Interviewer: What chemical problem does this site pose?

Designer: An antibody Fv has to cover a surface where small nonpolar side chains lie among charged and polar ones, spread over helices and loops. Covering the former sheds water favorably, while burying the latter is costly unless they find partners. The target is a gamma-glutamylcyclotransferase family protein from Betaproteobacteria. All structures here are computed, so every effect on binding is a prediction rather than a measurement.

Interviewer: The target sequence is: MQHALFIYGTLMPGLRLEAEMHGARFVGAAQVPGRLVDVGRYPGLLHGEGQVTGEVYEVDDAHLARLDAVEDMVPGHRAASQYWREEVTVVGGPLHGQRVQTYVYNCPTEDCTPIGHGDYRRYIREVGRES

The starting Fv, numbered sequentially along each chain, is: VH: EVQLVQSGAEVKKPGASVKVSCKASGYTFTELYMHWVRQAPGQGLEWIGYILPGVDVATYRRKFQGRVTMTADTSTSTVYMELSSLRSEDTAVYYCARLYEDDEVIYIDYWGQGTLVTVSS VL: DVQVTQSPSSLSASVGDRVTITCRSSQSPLQSDRKPVFSWYLHKPGKAPQLLIYENSIRASGVPDRFSGSGSGTDFTLTISSLQPEDFATYYCQQIAPGSWTFGQGTKVEIK

A model of the two together, with the target as the first chain:
Amino acid sequence: MQHALFIYGTLMPGLRLEAEMHGARFVGAAQVPGRLVDVGRYPGLLHGEGQVTGEVYEVDDAHLARLDAVEDMVPGHRAASQYWREEVTVVGGPLHGQRVQTYVYNCPTEDCTPIGHGDYRRYIREVGRES
Amino acid sequence: EVQLVQSGAEVKKPGASVKVSCKASGYTFTELYMHWVRQAPGQGLEWIGYILPGVDVATYRRKFQGRVTMTADTSTSTVYMELSSLRSEDTAVYYCARLYEDDEVIYIDYWGQGTLVTVSS
Amino acid sequence: DVQVTQSPSSLSASVGDRVTITCRSSQSPLQSDRKPVFSWYLHKPGKAPQLLIYENSIRASGVPDRFSGSGSGTDFTLTISSLQPEDFATYYCQQIAPGSWTFGQGTKVEIK
């Protein structure tokens, strides 16, 4: 089975975990509703006002299961999961209205730095972070 | 029947590394996480981390980050935990333990017999 | 990492006594309807730990109904309603949290 997955952080091409997306089919650039925070070495998407910039890929069941482990997501057990995989709707552009899955950050955020514009690629250039 | 069989006791000097094995049988090895837990003499249980075999992605307690590495060999259904830069306070019995999980419940259900690692000068 | 404080560290009790052991999480409850998730174990020397309670309050298979778990916010409790001779052991709570499956330091329950 193929899944549409929205990624917005270190899994993207050119960033630290890009190798984990090898074999995935690129569908297009996209935005989804939400807020972005810096959680230390990678970003977290949260529900809320705003938009988060990223990319949609297609992955099969086995690839999705591997990405769940990479994101420290335990299926069925949100309390044990650093990220929680949820369905969201793309806003704007050619993929507008498409239902996609994404990893929503599931740990406390009171100590996290907001990424106000919602664009992690732009953010790491602004702060001078190597990917 | 589910069984977790660990490698034998080890004696190490400070600064060395130790690699403990845990051979699993009686279930589909790649479906469930394997945890590592230790107990130092006179102390309580201390969680170290876990790995999902086959995917070979591990999560470690922050205290051990940088000193611990977990790997799995699916051809032998064996998980390994390596702890480096050993100190005397790393003397403990080390356990592997299987995490059971399904749509409703999550808990550690089976434990290995334990492996005593002694770090002495 | 989440810290878990278990109390008391030891207690003495007689057969038939009600025993209460408490664990407190340093982690604030997650937003919306999520709360800390705890398991409880019994551990005797030379044996593997035995699961008693998971998901805060669900007894594991084969665990007698004198064991119960409860709690809210950051405080969670194991209660043994009428202590039996086989219940003299060390008890541990464990909080399930991402990257931090932390055990309490243990409570040794001793006879008398």

How do they meet?

Designer: I call antibody residues heavy or light; those with no chain name are the target's. In CDR-H2, heavy Y50 hydrogen-bonds to D72, while heavy V55 and heavy V57 rest on helical A69 and V70. CDR-H3 gathers around H77. Light R34 lies against the similarly charged R78, light I96 meets A80, and light P98 covers A80, S81, Q82 and C107.

Interviewer: What does heavy E101I do in CDR-H3?

Designer: It scores above the start and becomes the current lead. The glutamate only grazes V74 and H77, whereas isoleucine settles against H77. Elsewhere, heavy T59 gains contact with D72, and light P98 with A79. A nonpolar side chain probably suits the histidine ring better than a carboxylate that prefers to stay hydrated.

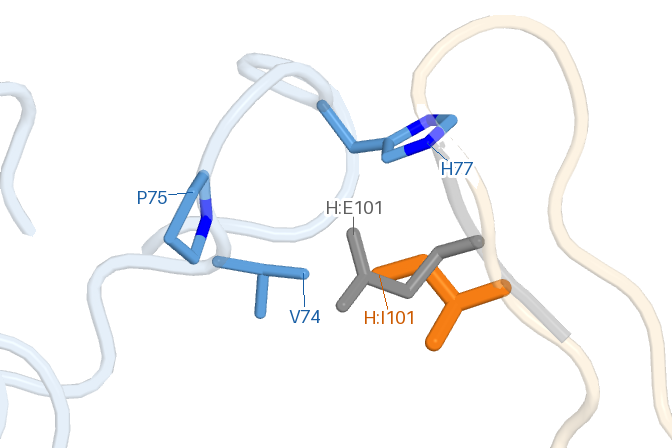
Heavy E101I is shown with the old side chain gray, the new one orange, and target V74, P75 and H77 blue. Throughout, dashed lines are the polar contacts of just the one model drawn; the text follows the consensus of the predictions, so the two can differ.

Interviewer: And light Q31K, in CDR-L1?

Designer: That variant scores far below the current lead. The glutamine has no consistent target contact at this stage, and the lysine variant cannot be placed reliably, so contacts don't explain the drop. Extra positive charge near R78 is one possible cause.

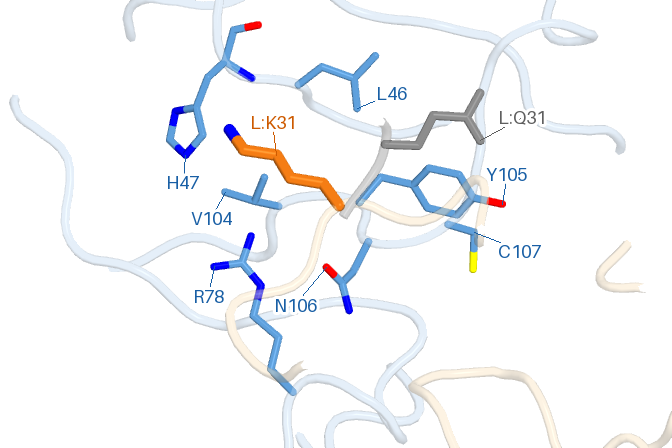
Light Q31K is overlaid on the earlier design's pose, near target L46, R78, Y105 and N106.

Interviewer: How about light K35P, in the same loop?

Designer: It is predicted to stabilize the complex greatly, and it is carried forward. The lysine has no lasting partner, and proline merely brushes A79, although neighboring light R34 gains packing against N106. That is little new contact for so large an effect. Proline restricts the backbone, so it may favor a useful loop shape, and removing a positive charge may also help.

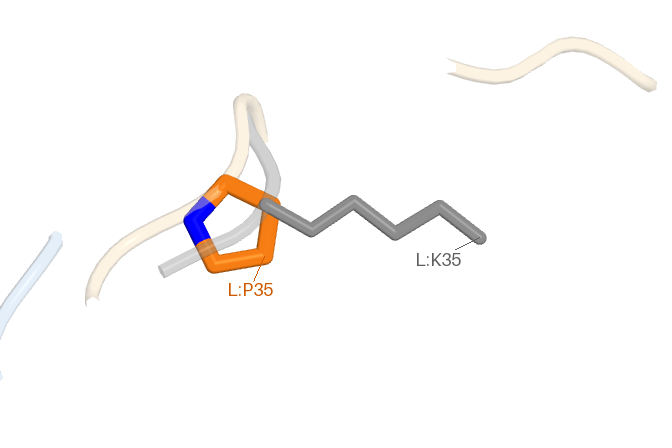
Light K35P is shown with no target residue close enough to draw.

Interviewer: What happens with heavy Y50R, in CDR-H2?

Designer: It scores below the current lead. Tyrosine both hydrogen-bonds to D72 and packs against it. Arginine makes a salt bridge there and a hydrogen bond to the A80 backbone, but other contacts rearrange: heavy I101 trades H77 for V74, heavy V55 trades R66 for A69, and heavy V57 loses A69. Pairing the charge apparently does not repay the altered packing.

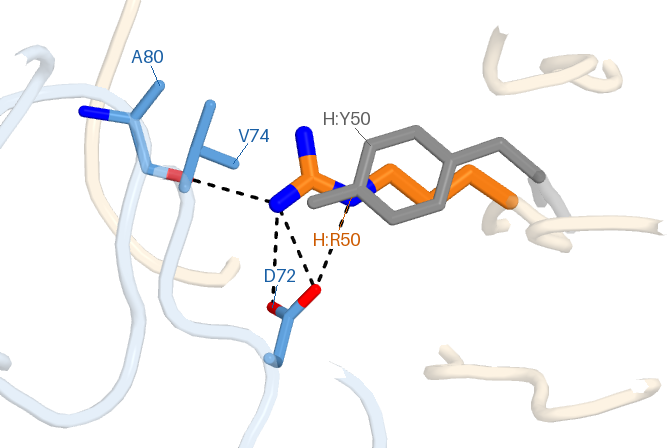
Heavy Y50R appears beside target D72, V74 and A80.

Interviewer: Staying in that loop, what about heavy V57E?

Designer: The prediction is a strongly destabilized complex. Valine lies against R66, A69 and V70 on the helix, and with glutamate no dependable pose emerges. Despite the nearby arginine, this patch seems to call for a compact hydrocarbon, and a carboxylate would be costly to bury.

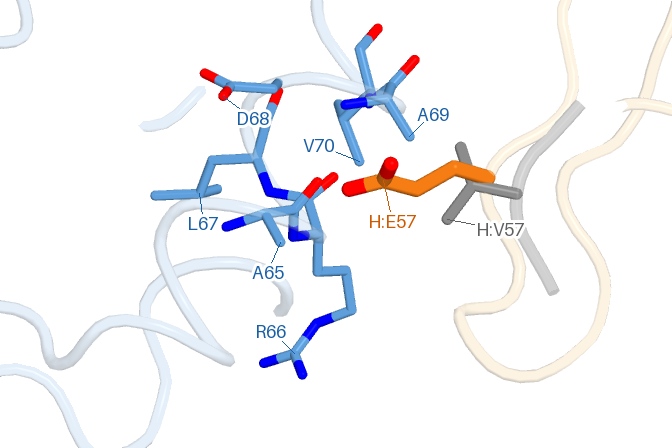
Heavy V57E is laid onto the earlier design's pose, beside target R66, A69 and V70.

Interviewer: Where does light P98Y, in CDR-L3, rank?

Designer: It scores far below the current lead. Proline nestles among A79, A80, S81, Q82 and C107, while the tyrosine variant has no convincing placement. I infer that the large ring fits this spot poorly, and the loop also loses proline's backbone constraint.

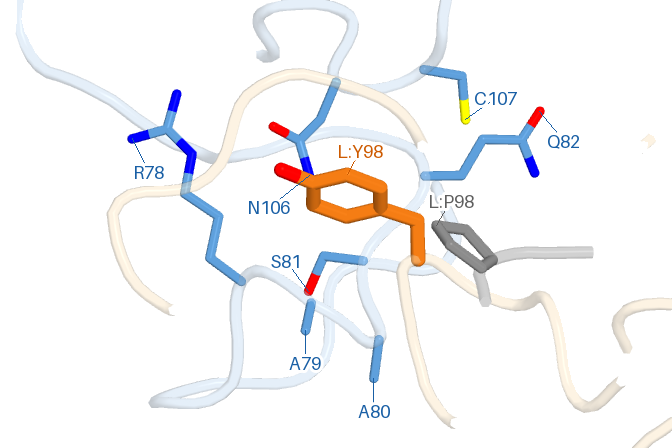
Light P98Y is superposed on the earlier design's pose, with target A79, A80, S81, Q82 and C107.

Interviewer: What follows from light D33S, in CDR-L1?

Designer: This substitution is predicted to destabilize the complex severely. Aspartate forms a salt bridge with R78, whereas serine holds no regular contact. The pose shifts, heavy V55 leaves R66, and light R34 loses both its packing and its hydrogen bond at N106. The charge pair plausibly helps position the loop in this lead.

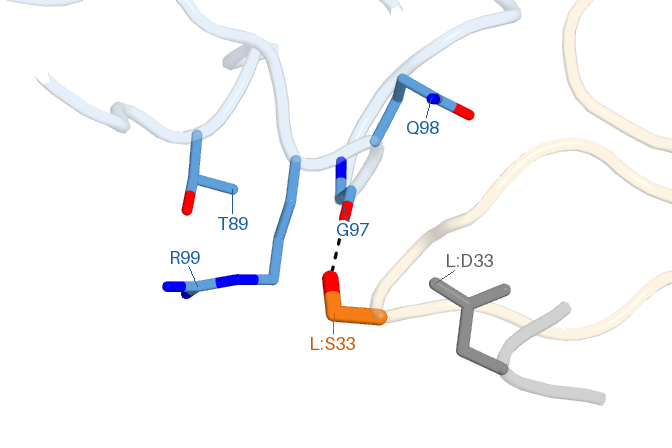
Light D33S is shown with the old binder laid onto the new pose, near target T89, G97, Q98 and R99.

Interviewer: And light P98F?

Designer: It scores far below the current lead. The new residue makes a backbone-to-backbone hydrogen bond with A79 and lies against N106, C107 and P108. However, proline's packing on A79, A80, S81 and Q82 disappears, and heavy Y33 loses V74. As with tyrosine, an aromatic ring seems a poor replacement for proline's shape.

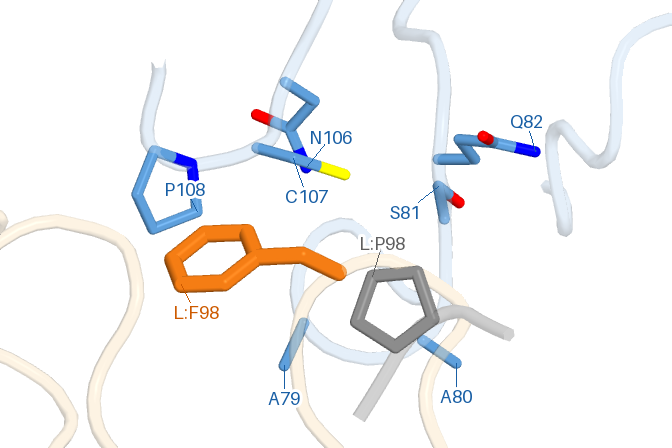
Light P98F is drawn among target A79, A80, N106, C107 and P108.

Interviewer: Back in CDR-H3, how does heavy I101Q fare?

Designer: A large destabilization is predicted. Isoleucine's packing on H77 gives way to glancing contact with V74, P75 and H77, even though hydrogen bonds appear from heavy T59 to D72 and from the heavy V105 backbone to H77. Both glutamate and neutral glutamine trail isoleucine, which suggests that nonpolar packing matters more here than simply removing a charge.

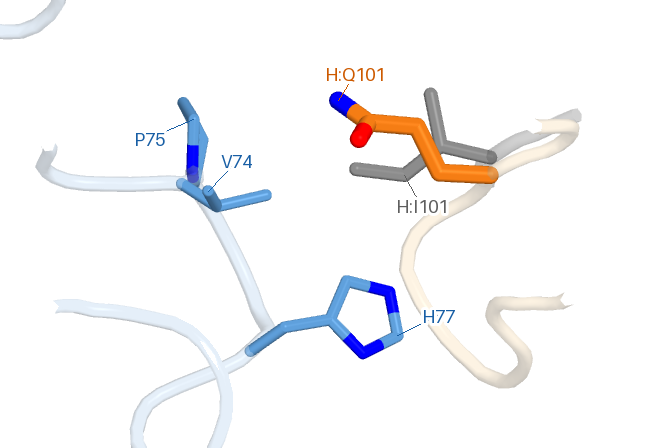
Heavy I101Q is shown next to target V74, P75 and H77.

Interviewer: What about heavy Y50Q?

Designer: The variant scores below the current lead. Glutamine keeps a hydrogen bond to D72 but lacks the ring's packing against it. Light W101 gains contact with A80, while heavy Y33 loses V74. The hydrogen bond appears to be only part of what tyrosine supplies.

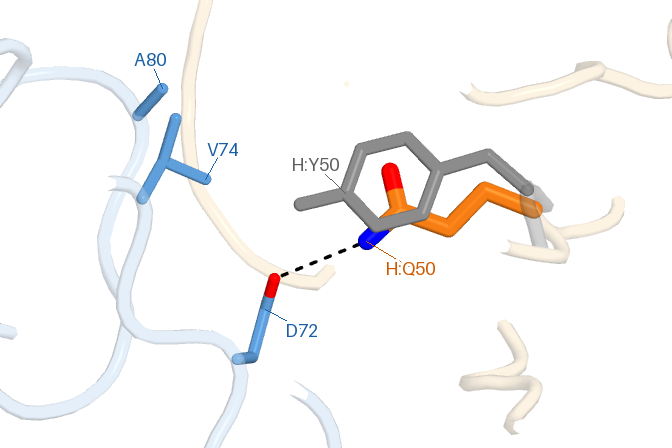
Heavy Y50Q is pictured with target D72, V74 and A80.

Interviewer: How does heavy T59V, in CDR-H2, compare?

Designer: It scores far below the current lead. Both side chains pack against D72, and heavy V55 even gains A69, so the contacts leave this unexplained. Valine replaces threonine's hydroxyl with a methyl, which may be unwelcome beside a carboxylate.

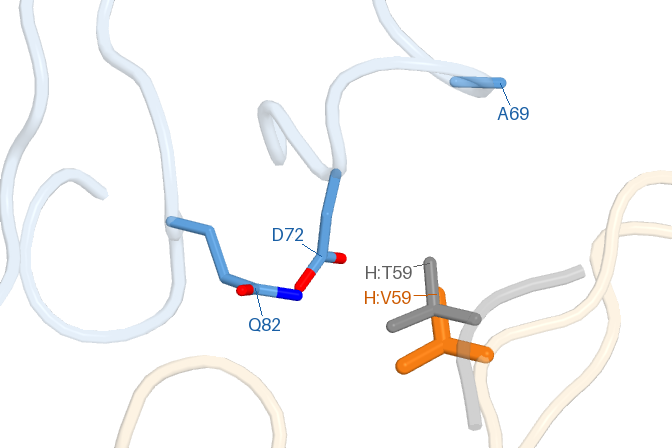
Heavy T59V appears with target A69, D72 and Q82.

Interviewer: And heavy E104D, in CDR-H3?

Designer: It scores about level with the current lead and is not carried forward. Either acid only skims H77, so side-chain length seems to matter little. A hydrogen bond gained between heavy T59 and D72 brings no evident advantage.

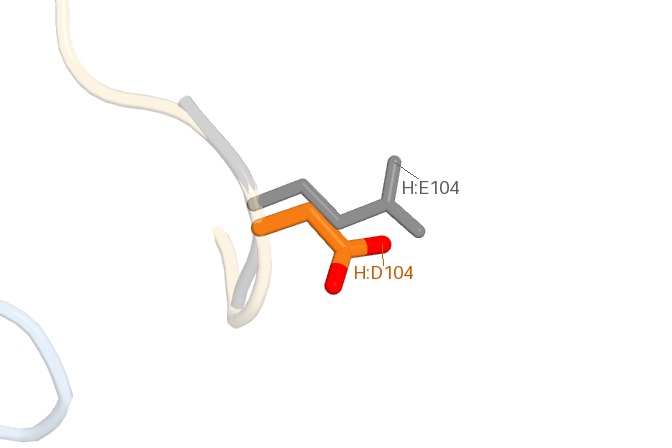
Heavy E104D is shown without target residues, as none is near enough to draw.

Interviewer: What does heavy Y50P do?

Designer: It is predicted to destabilize the complex sharply. Proline cannot offer tyrosine's hydrogen bond to D72, and the variant's pose is uncertain. Arginine and glutamine, which retain a polar link to D72, cost less. Proline may also distort the local backbone.

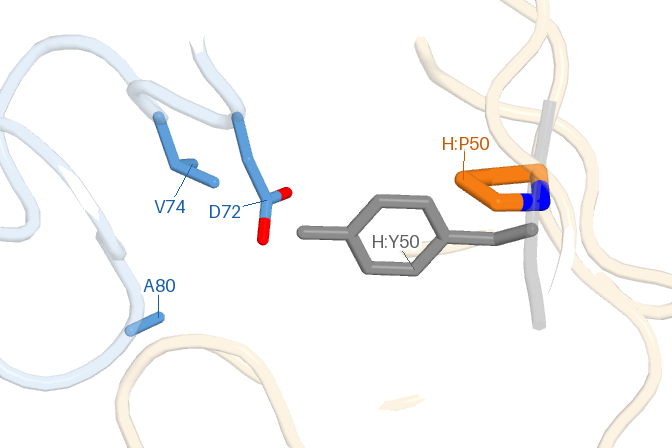
Heavy Y50P is drawn with target D72, V74 and A80.

Interviewer: Where does light P98T fall?

Designer: It scores far below the current lead. The variant yields no trustworthy pose to set against proline's contacts from A79 to Q82 and at C107. Threonine is small, so bulk alone cannot explain all the results at this position. Proline's particular ring and backbone geometry are the likelier requirement.

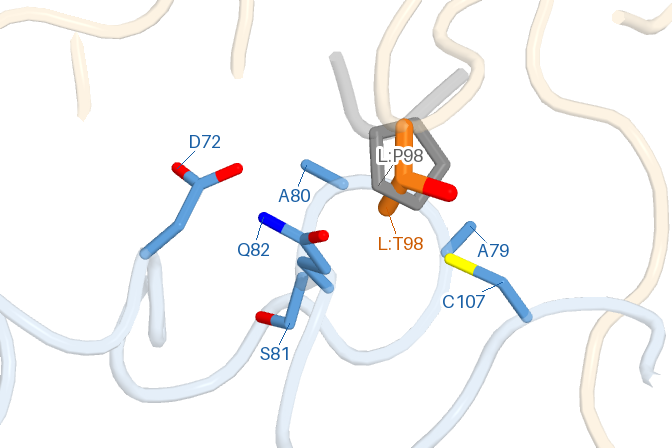
Light P98T is shown among target A79, A80, S81, Q82 and C107.

Interviewer: What about light R34V, in CDR-L1?

Designer: It is predicted to stabilize the complex and joins the current lead. Arginine packs against R78, A79 and N106 and hydrogen-bonds to the N106 backbone. Valine keeps only the packing on R78 and A79. Relief from repulsion with R78 probably outweighs the lost contacts.

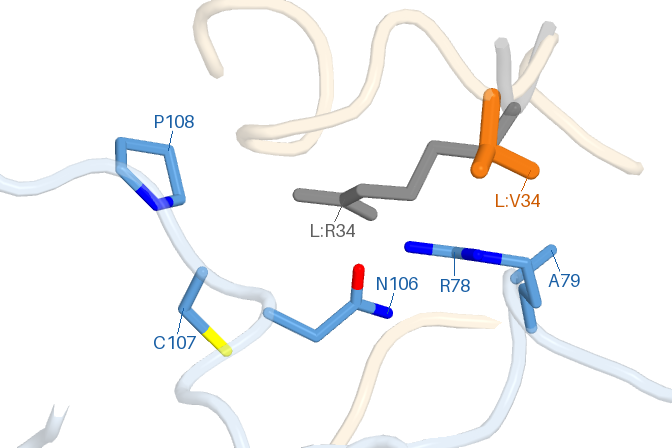
Light R34V appears near target R78, A79 and N106.

Interviewer: And heavy L52V, in CDR-H2?

Designer: This variant scores above the current lead and replaces it. Leucine hardly meets A69, whereas the shorter, beta-branched valine sits against it, perhaps letting the helix seat better. Across the interface, light S28 gains packing on P108 and a hydrogen bond to E110, so some of the benefit may be indirect.

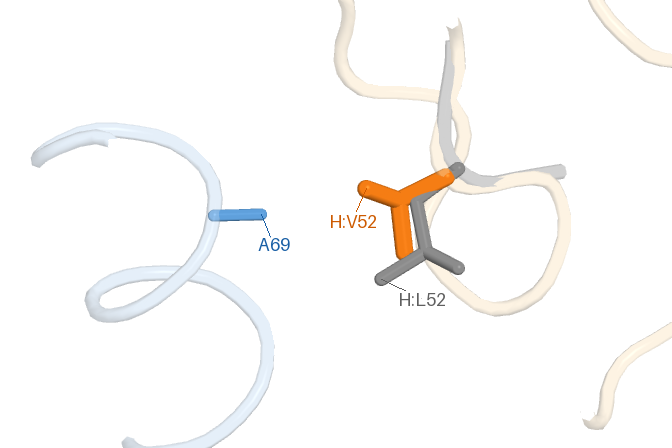
Heavy L52V is shown beside target A69.

Interviewer: Which design ranks highest overall?

Designer: The one carrying heavy L52V+E101I and light R34V+K35P. It scores far above the start, and its interface is predicted with confidence.

Its sequence is: VH: EVQLVQSGAEVKKPGASVKVSCKASGYTFTELYMHWVRQAPGQGLEWIGYIVPGVDVATYRRKFQGRVTMTADTSTSTVYMELSSLRSEDTAVYYCARLYIDDEVIYIDYWGQGTLVTVSS VL: DVQVTQSPSSLSASVGDRVTITCRSSQSPLQSDVPPVFSWYLHKPGKAPQLLIYENSIRASGVPDRFSGSGSGTDFTLTISSLQPEDFATYYCQQIAPGSWTFGQGTKVEIK

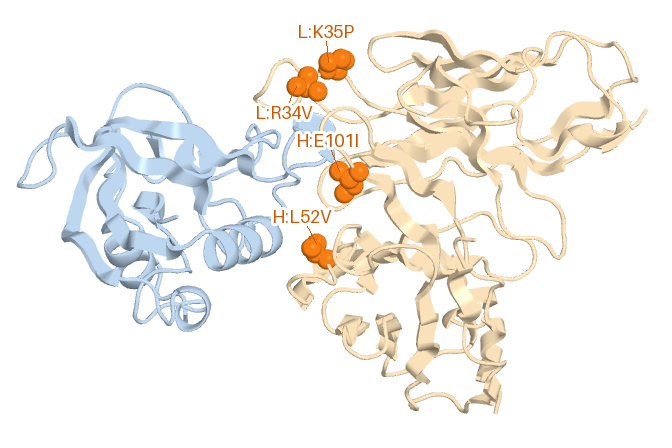
The whole final complex has the target in pale blue, the binder in pale orange, and side chains that differ from the start as orange spheres.

Interviewer: What does this target want from a binder?

Designer: On the heavy side, the predictions favor compact nonpolar residues against the helix from A65 to V70, as heavy V52, V55 and V57 provide. Beside H77 they favor isoleucine at heavy 101. Around D72 they prefer side chains that combine packing with a hydroxyl, namely heavy Y50 and heavy T59.

On the light side, they favor proline at light 98 against A80 to Q82 and C107, valine at light 34 against R78 and A79, and proline at light 35, probably for loop shape. Light Q31 is worth keeping: in the final model it packs against L46 and hydrogen-bonds with N106, C107 and T109. Light D33 is preferred to serine, although its salt bridge is not among the final contacts.

The predictions argue against positive charge at light 31 or 34, acidic or polar replacements where heavy V57 and heavy I101 pack, and exchanging light P98 for an aromatic or threonine. An added hydrogen bond or salt bridge is not enough to raise a design when close packing is lost along the way.